The binder covers a broad, partly hydrophobic surface of pyridoxamine 5'-phosphate oxidase from Gammaproteobacteria, made up of helices, neighbouring strands and the loops between them. It is a 64-residue minibinder with three helices. Each effect described rests on how a modelled interface scores, so structures and outcomes alike are computed, not measured.

Target: MSELELHRQRILQGGLTLSDLHPNPFQQLAHWLQQAKDSGIRYPNAISLSTVDSRGIPYQRMVMMRQFDEQGLVFFTSLGSRKAEHLATNQNASILLPWHMLERQVHVVGIVQPLGKLEIIKYFASRTKQNQLAAWLSDQPSPVSKRGVLEAKMSELRANFGRGEVSLPPFWGGYRLLPESFEFWQTGTDHINERFIYRQSEDGWQLGRFNP

Starting binder: MSRLEVFAGMYALLTELLAETKDPEDRKFLKKLIQGIEDIDDEKWEIFKEFYEAFGYEVDDDEY

In silico complex, binder last:
């Protein structure tokens, strides 16, 4: 039996009840994401992102969920992409975490807002393991500064902007989906799927069990 | 994209952000990042490579 099959069996053993679920859907998602990571599936943070064009026609593609917290689920893309064009005219979107190998999935529906460039940069800087920001910004003097080389290359890139080349850095886009609902699915013991939905209310998140 | 193009693009972004940023702690953070880019090393390269790839750019490790 593969290590993945053993993890799947452990995760699904005993089924899923309302009392097993965290009242905060972000904590519940963090729990299931950690279980997916521990199972060894290759891309546990890969998501299918659904967007719509100006006519309301839906499109899907895989992107990476970079982080989430109570302010939303973060992904990055080029501003020139089709998904960025859709989001500029229709902020409604949905995200599917397709944990098929674990017989689970999570569906999140919400509104997408853009991130600012400073927020994106802080985000990447905060990803350094072991608080290595100090190492990245080393206290030790550099033996050679490459400032002049960087400035010369910048001048070259700016001179090329009018030739149809991709403009840097204005093409960088970060986005945050603000959830309105979460749906958690897993296979039950007799192949009966268990489905739980969180919806926002005035008092926080309301969790209910629903049949398909 | 080459390493030099990645670093030059990040340098341009950070210097523009610094010019627009008023908060003292954010300015200190940006200044440290700018200095770190001027000192280019393999650890910083991997971070910026990941950053560009997250936005869908193809990055060529062999060009400098």
């Amino acid at each position: 039996m593969s290590e993945l099959e053993l993890h799947r069996q452990r995760i699904l053993q005993g089924g899923l009840t309302l009392s097993d679920l965290h009242p905060n859907p972000f904590q519940q998602l963090a729990h299931w994401l950690q279980q997916a990571k521990d199972s060894g599936i290759r891309y546990p943070n890969a998501i299918s992102l659904s967007t719509v064009d100006s006519r309301g026609i839906p499109y899907q593609r895989m992107v990476m969920m970079r982080q989430f917290d109570e302010q939303g689920l973060v992904f990055f893309t080029s501003l020139g992409s089709r998904k960025a064009e859709h989001l500029a005219t229709n902020q409604n979107a949905s995200i599917l975490l397709p944990w098929h190998m674990l017989e689970r999935q999570v569906h999140v529906v919400g509104i997408v807002q853009p991130l600012g460039k400073l927020e994106i940069i802080k985000y990447f800087a905060s990803r350094t393991k072991q608080n290595q920001l100090a190492a990245w910004l080393s206290d030790q003097p550099s033996p050679v500064s490459k400032r002049g080389v960087l400035e010369a290359k910048m001048s070259e890139l700016r001179a090329n902007f009018g030739r149809g080349e991709v403009s840097l850095p204005p093409f960088w886009g970060g986005y945050r989906l603000l959830p309105e609902s979460f749906e958690f699915w897993q296979t039950g013991t007799d192949h009966i799927n268990e489905r739980f939905i969180y919806r926002q209310s005035e008092d926080g998140w309301q969790l209910g069990r629903f049949n398909p | 994209m080459s390493r030099l193009e990645v670093f030059a693009g990040m340098y341009a972004l950070l210097t523009e952000l610094l010019a627009e940023t008023k908060d003292p702690e954010d300015r200190k953070f940006l200044k440290k990042l700018i200095q770190g880019i001027e000192d280019i090393d393999d650890e910083k390269w991997e971070i910026f490579k990941e950053f560009y790839e997250a936005f869908g750019y193809e990055v060529d490790d062999d060009e400098y």

Each step alters the reference, the best design so far. Swaps are always in the binder, and residues numbered above 64 are the target's.

## Step 1: Position 39

Asp39, in binder helix 2, hydrogen-bonds to the target's Ser142. What does removing its charge with Asp39→Asn do?

The design ranks about level with the reference, which stays. Asn39 still lies against Ser142 without the hydrogen bond, suggesting that this bond matters little.

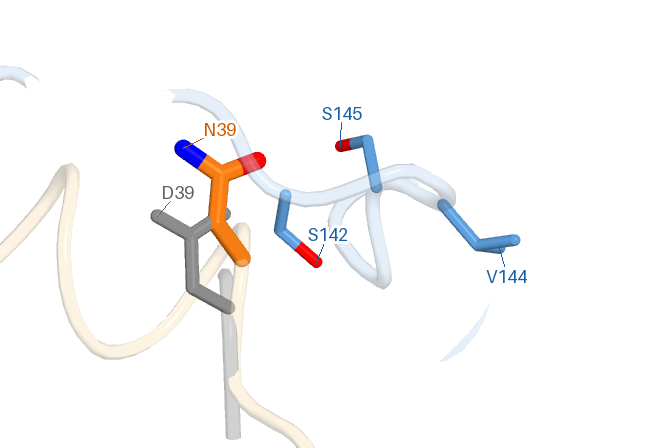
Asp39→Asn near target Ser142, Val144 and Ser145, with the old side chain gray, the new one orange and target residues blue. Only one of the repeated predictions is pictured each time, with dashes for its possible hydrogen bonds; the text goes by what most predictions agree on, which may be fewer bonds.

## Step 2: Positions 7, 8 and 38

In helix 1, Phe7 grazes the target's Leu150 and Ala8 meets Lys153, while Glu38 in helix 2 forms a salt bridge with Arg147. How does Phe7→Tyr/Ala8→Ser/Glu38→Asp fare?

It scores much the same, and the swaps are dropped. The binder shifts, bringing Tyr7 against Met154 and pairing Asp38 with Arg158, while Ser8 makes little contact. The new contacts may simply offset the old.

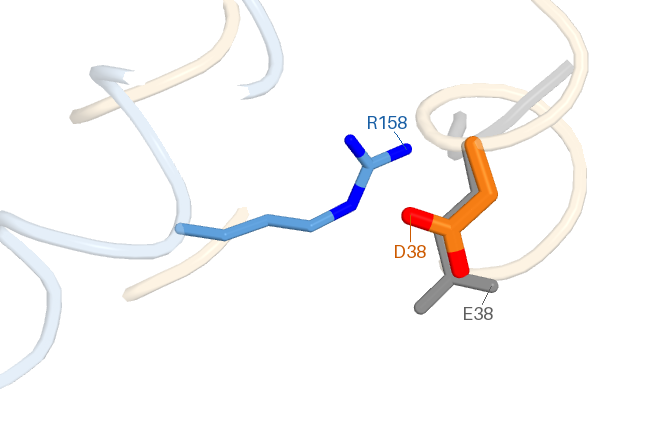
Glu38→Asp and target Arg158, with the old binder laid onto the new pose.

## Step 3: Positions 11, 30 and 51

Tyr11 hydrogen-bonds to the target's Arg147 and Glu151, Leu30 touches Leu118, and Phe51 rests on Ile120, Phe124 and Trp172. What follows from Tyr11→Met/Leu30→Glu/Phe51→Pro?

The design ranks far lower and is discarded. No reliable placement emerges, so there are no new contacts to read. Proline may disrupt helix 3, glutamate is a poor partner for leucine, and methionine lacks tyrosine's hydroxyl; any of these could contribute.

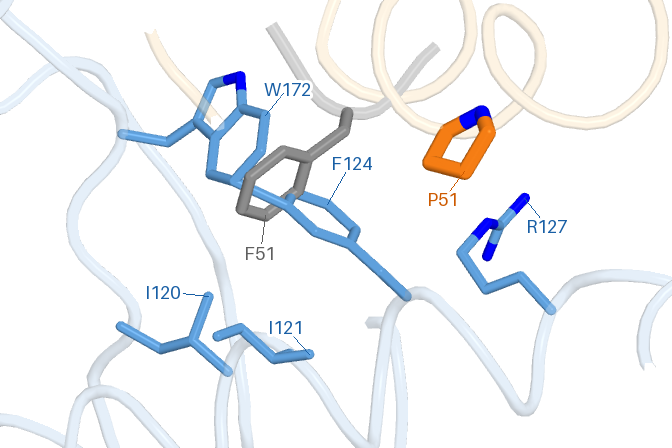
Phe51→Pro beside target Ile120, Ile121, Phe124, Arg127 and Trp172.

## Step 4: Positions 9, 12 and 40

In helix 1, Gly9 hardly reaches the target's Pro169 and Ala12 touches Met154. The loop residue Ile40 meets Lys146 and Leu150. Where does Gly9→Met/Ala12→Asp/Ile40→Asn rank?

It ranks higher and becomes the reference. In a shifted pose, Met9 lies across Met154, Leu157 and Pro169, Asp12 gains a salt bridge to Arg158, and Asn40 has no lasting contact. Added hydrophobic packing and a matched charge plausibly help, though their shares are unknown.

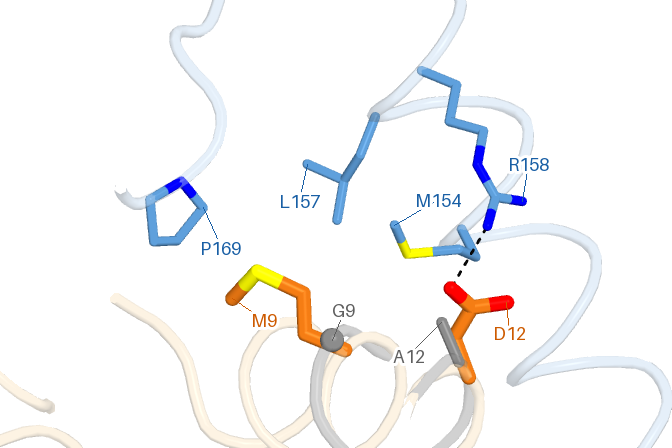
Gly9→Met/Ala12→Asp with target Met154, Leu157, Arg158 and Pro169.

## Step 5: Positions 37, 51 and 52

Ile37 touches the target's Leu150. In helix 3, Phe51 sits on Ile120, Phe124 and Trp172, and Tyr52 now meets Pro169. What is the effect of Ile37→Val/Phe51→Met/Tyr52→Phe?

This design is predicted to bind better, and all three swaps carry forward. Met51 keeps the old partners and adds Ile121, Phe52 settles on Trp172, and Val37 only brushes Leu150. A flexible methionine and a ring without a hydroxyl may fit this nonpolar patch more closely.

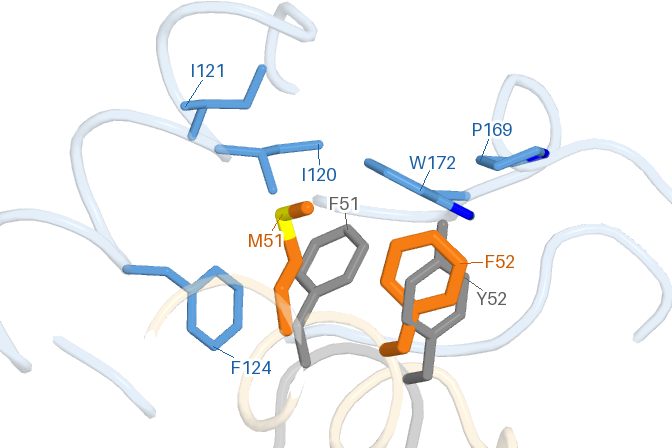
Phe51→Met/Tyr52→Phe among target Ile120, Ile121, Phe124, Pro169 and Trp172.

## Step 6: Position 55

Phe55, in helix 3, contacts the target's Phe76, Ile120, Trp172 and Gly173. How does the smaller side chain of Phe55→Val compare?

It scores above the reference and replaces it. Val55 sits against Phe76, Thr77 and Trp172, and Val37 now rests on Leu150. This lone swap suggests that a compact side chain lets the binder seat better against the target's strands.

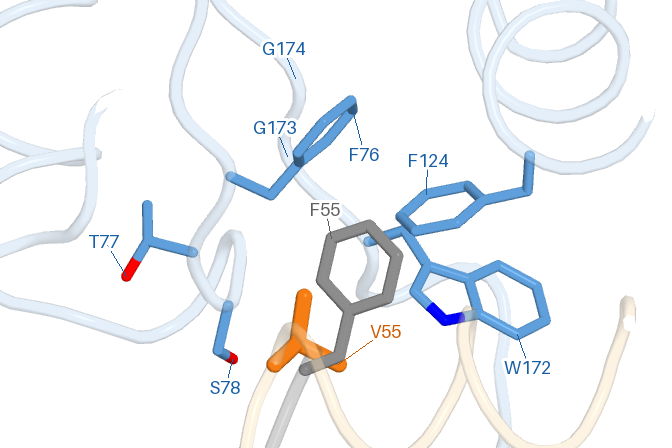
Phe55→Val with nearby target residues, including Phe76, Thr77, Ser78 and Trp172.

## Step 7: Positions 5, 9 and 12

Along helix 1, Glu5 touches the target's Lys153 and Leu157, Met9 covers Leu157, Leu168 and Pro169, and Asp12 pairs with Arg158. What happens with Glu5→Asp/Met9→Asp/Asp12→Asn?

The design ranks worse and is set aside. Asp5 loses steady contact, Asp9 scarcely reaches Leu168, and Asn12 forms no salt bridge. Helix 1 probably suffers from giving up both hydrophobic packing and a charge pair.

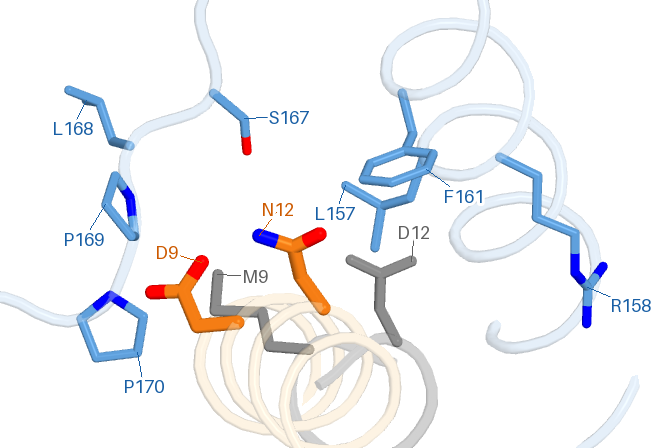
Met9→Asp/Asp12→Asn near target Leu157, Arg158, Phe161, Leu168 and Pro169.

## Step 8: Position 50

Glu50, in helix 3, leans on the target's Phe124 and forms a salt bridge with Arg127. Does shortening it with Glu50→Asp matter?

The ranking is essentially unchanged, so Glu50 stays. Asp50 keeps Phe124 but loses Arg127, which implies that this bridge contributes little here.

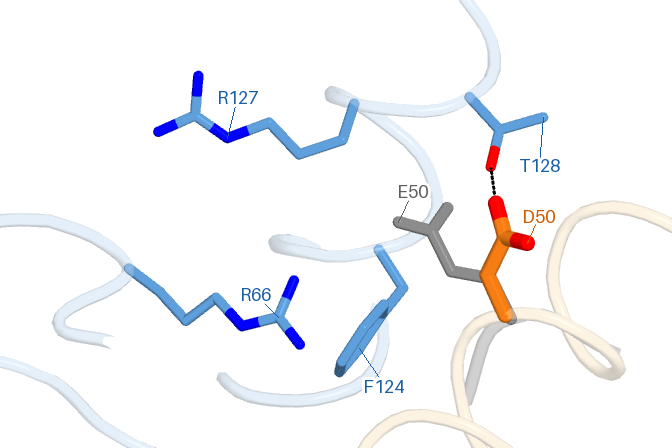
Glu50→Asp beside target Arg66, Phe124, Arg127 and Thr128.

## Step 9: Positions 7, 39 and 43

Phe7 lightly touches the target's Leu150, Asp39 skims Pro141 and Ser142, and Glu43 skims Thr128 and Gln132. How does Phe7→Asn/Asp39→Pro/Glu43→Asn score?

It falls below the reference and is not kept. Both asparagines make only faint contact, and Pro39 meets Lys146. Next door, Glu38 loses its backbone hydrogen bond to Lys146, so proline may distort the end of helix 2, but the contacts offer no clear explanation.

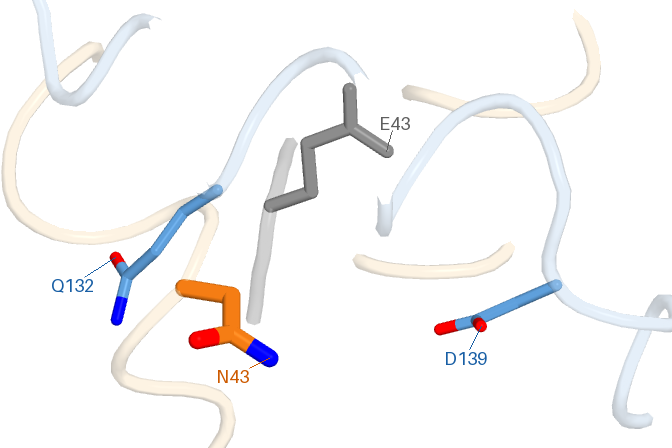
Glu43→Asn near target Gln132 and Asp139.

## Step 10: Positions 26 and 38

In helix 2, Asp26 touches the target's Leu118 and pairs with Lys122, while Glu38 pairs with Arg147. What comes of Asp26→Leu/Glu38→Asp?

Predicted binding is far worse, and the reference stands. Leu26 touches Leu118 and Lys122 but cannot form a salt bridge. Asp38 keeps the Arg147 bridge and adds hydrogen bonds, including one to Ser145. Since Asp38 also appeared in step 2 without a net penalty, suspicion falls on losing Asp26, though that swap is never tested alone.

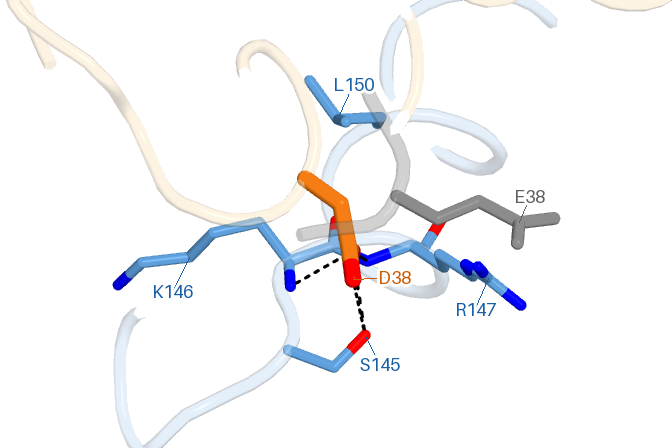
Glu38→Asp with target Ser145, Lys146, Arg147 and Leu150.

## Step 11: Positions 4, 43 and 52

Leu4 meets the target's Val149 and Lys153, Glu43 skims Thr128 and Gln132, and Phe52 rests on Trp172. How does Leu4→Phe/Glu43→Met/Phe52→Leu compare?

It ranks lower, so none of the swaps is kept. Phe4 adds Leu150 and Met43 spreads from Thr128 to Trp136, but Leu52 leaves Trp172. Losing that aromatic contact, along with Glu38's backbone bond to Lys146, may outweigh the extra packing.

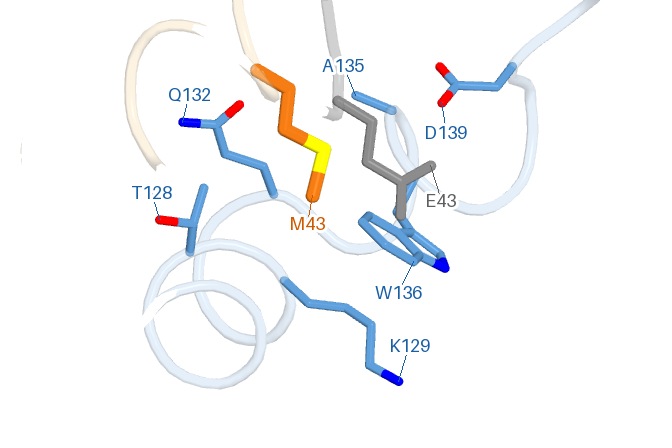
Glu43→Met with target Thr128, Lys129, Gln132, Ala135, Trp136 and Asp139.

## Step 12: Positions 38, 52 and 54

Glu38 pairs with the target's Arg147, Phe52 lies on Trp172, and Ala54 touches Phe124. What does Glu38→Arg/Phe52→Tyr/Ala54→Pro do?

The design scores below the reference and is dropped. The pose shifts, with Arg38 barely reaching Arg147, Tyr52 moving to Phe171, and Pro54 meeting Trp172. Likely costs include like charges replacing a salt bridge and a proline straining helix 3.

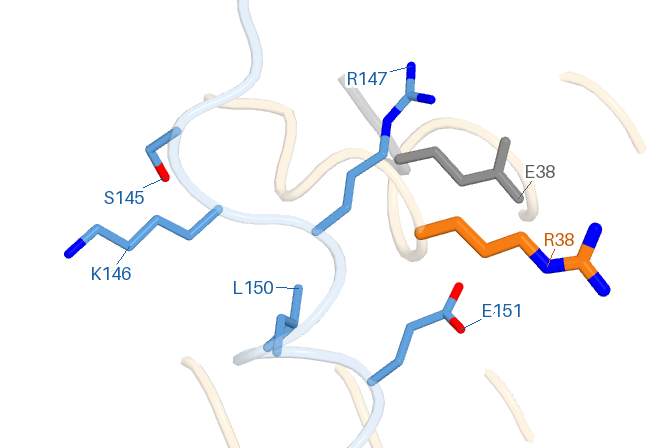
Glu38→Arg near target Ser145, Lys146, Arg147, Leu150 and Glu151.

## Step 13: Positions 41, 50 and 54

The loop residue Asp41 has no stable target contact. Glu50 pairs with the target's Arg127, and both it and Ala54 touch Phe124. Where does Asp41→Asn/Glu50→Asp/Ala54→Glu rank?

It ranks better and takes over as the reference. Glu54 forms salt bridges with Arg66 and Arg127 while lying against Phe76 and Phe124. Asp50 pairs with Arg127 and hydrogen-bonds to Thr128, and Asn41 remains without a partner. Asp50 alone made little difference in step 8, so Glu54 is a likely contributor, although the swaps may act together.

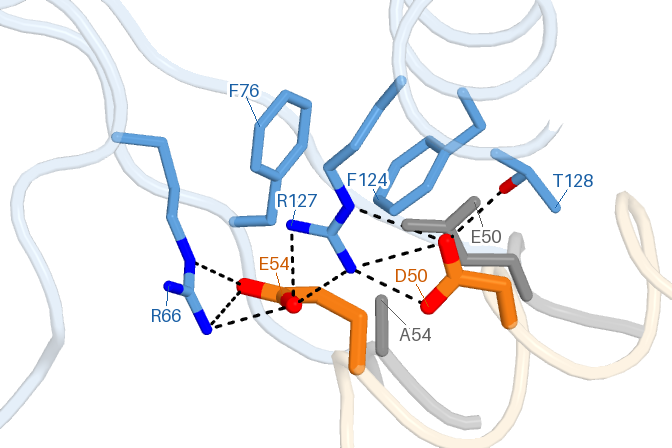
Glu50→Asp/Ala54→Glu with target Arg66, Phe76, Phe124, Arg127 and Thr128.

## Step 14: Positions 8 and 64

Ala8 touches the target's Leu150, Lys153 and Met154. At the binder's C-terminus, Tyr64 meets Val149 and makes a backbone hydrogen bond to Lys146. What follows from Ala8→Leu/Tyr64→Phe?

Binding is predicted to be better, and this becomes the reference. Leu8 reaches Leu157 and Arg158, Phe64 lies on Leu150 and Lys153, and Leu4 gains Met154 and Leu157. Fuller nonpolar coverage of this target helix may outweigh the lost hydrogen bonds, including Tyr11's to Arg147.

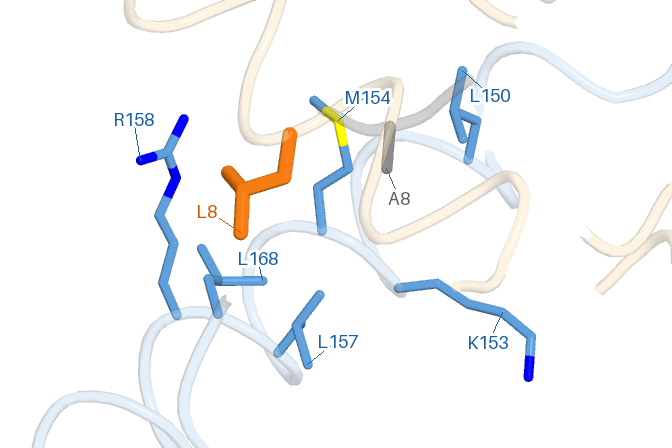
Ala8→Leu with target Leu150, Lys153, Met154, Leu157, Arg158 and Leu168.

## Step 15: Position 55

Val55 now sits against the target's Phe76, Thr77, Ser78 and Trp172. In these altered surroundings, how does Val55→Phe fare?

It scores far below the reference, so valine stays. Phe55 adds Phe124 and Gly173 but loses Ser78, and binder Tyr57 loses its hydrogen bond to that serine. As in step 6, the ring seems too bulky for the site.

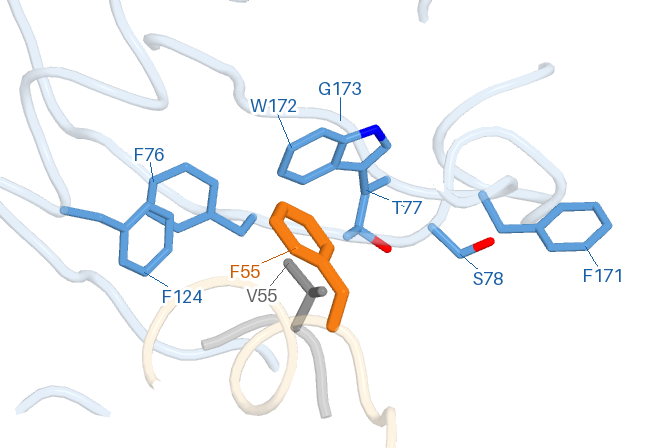
Val55→Phe among target residues including Phe76, Thr77, Ser78, Phe124 and Trp172.

## What the predictions favor

The best design overall comes from step 14 and carries the swaps of steps 4, 5, 6, 13 and 14. It ranks far higher than the starting binder, with a confidently modelled interface.

Its sequence: MSRLEVFLMMYDLLTELLAETKDPEDRKFLKKLIQGVEDNNDEKWEIFKDMFEEVGYEVDDDEF

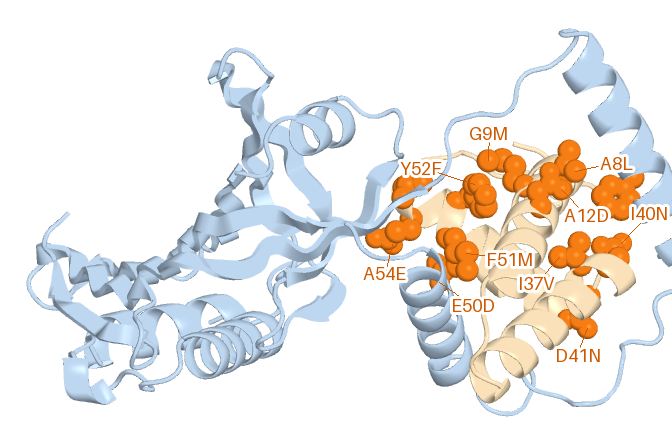
The whole final complex, with the target pale blue, the binder pale orange and side chains that differ from the start as orange spheres.

The predictions favor hydrophobic side chains over two target regions. Binder Met10, Leu13, Met51 and Phe52 gather around Trp172, with Phe29 and Ile47 covering the adjoining helix and Trp136. Leu4, Leu8, Met9 and Phe64 cover the stretch from Leu150 to Leu157 and the loop around Pro169. The clearest preference, tested alone in both directions, is for compact valine over phenylalanine at position 55.

Around these regions, the favored designs set binder acids against target bases: Asp12 with Arg158, Asp26 with Lys122, Glu38 with Arg147, and Glu54 with Arg66 and Arg127. Not every polar contact counts, since lone conservative swaps at 39 and 50 change little.

On the less certain evidence of grouped swaps, the predictions argue against prolines in the binder's helices, a charge at position 9, leucine or tyrosine at 52, and removing or reversing the charges at 12, 26 and 38. They favor side chains that fit the site over those that merely touch more of it.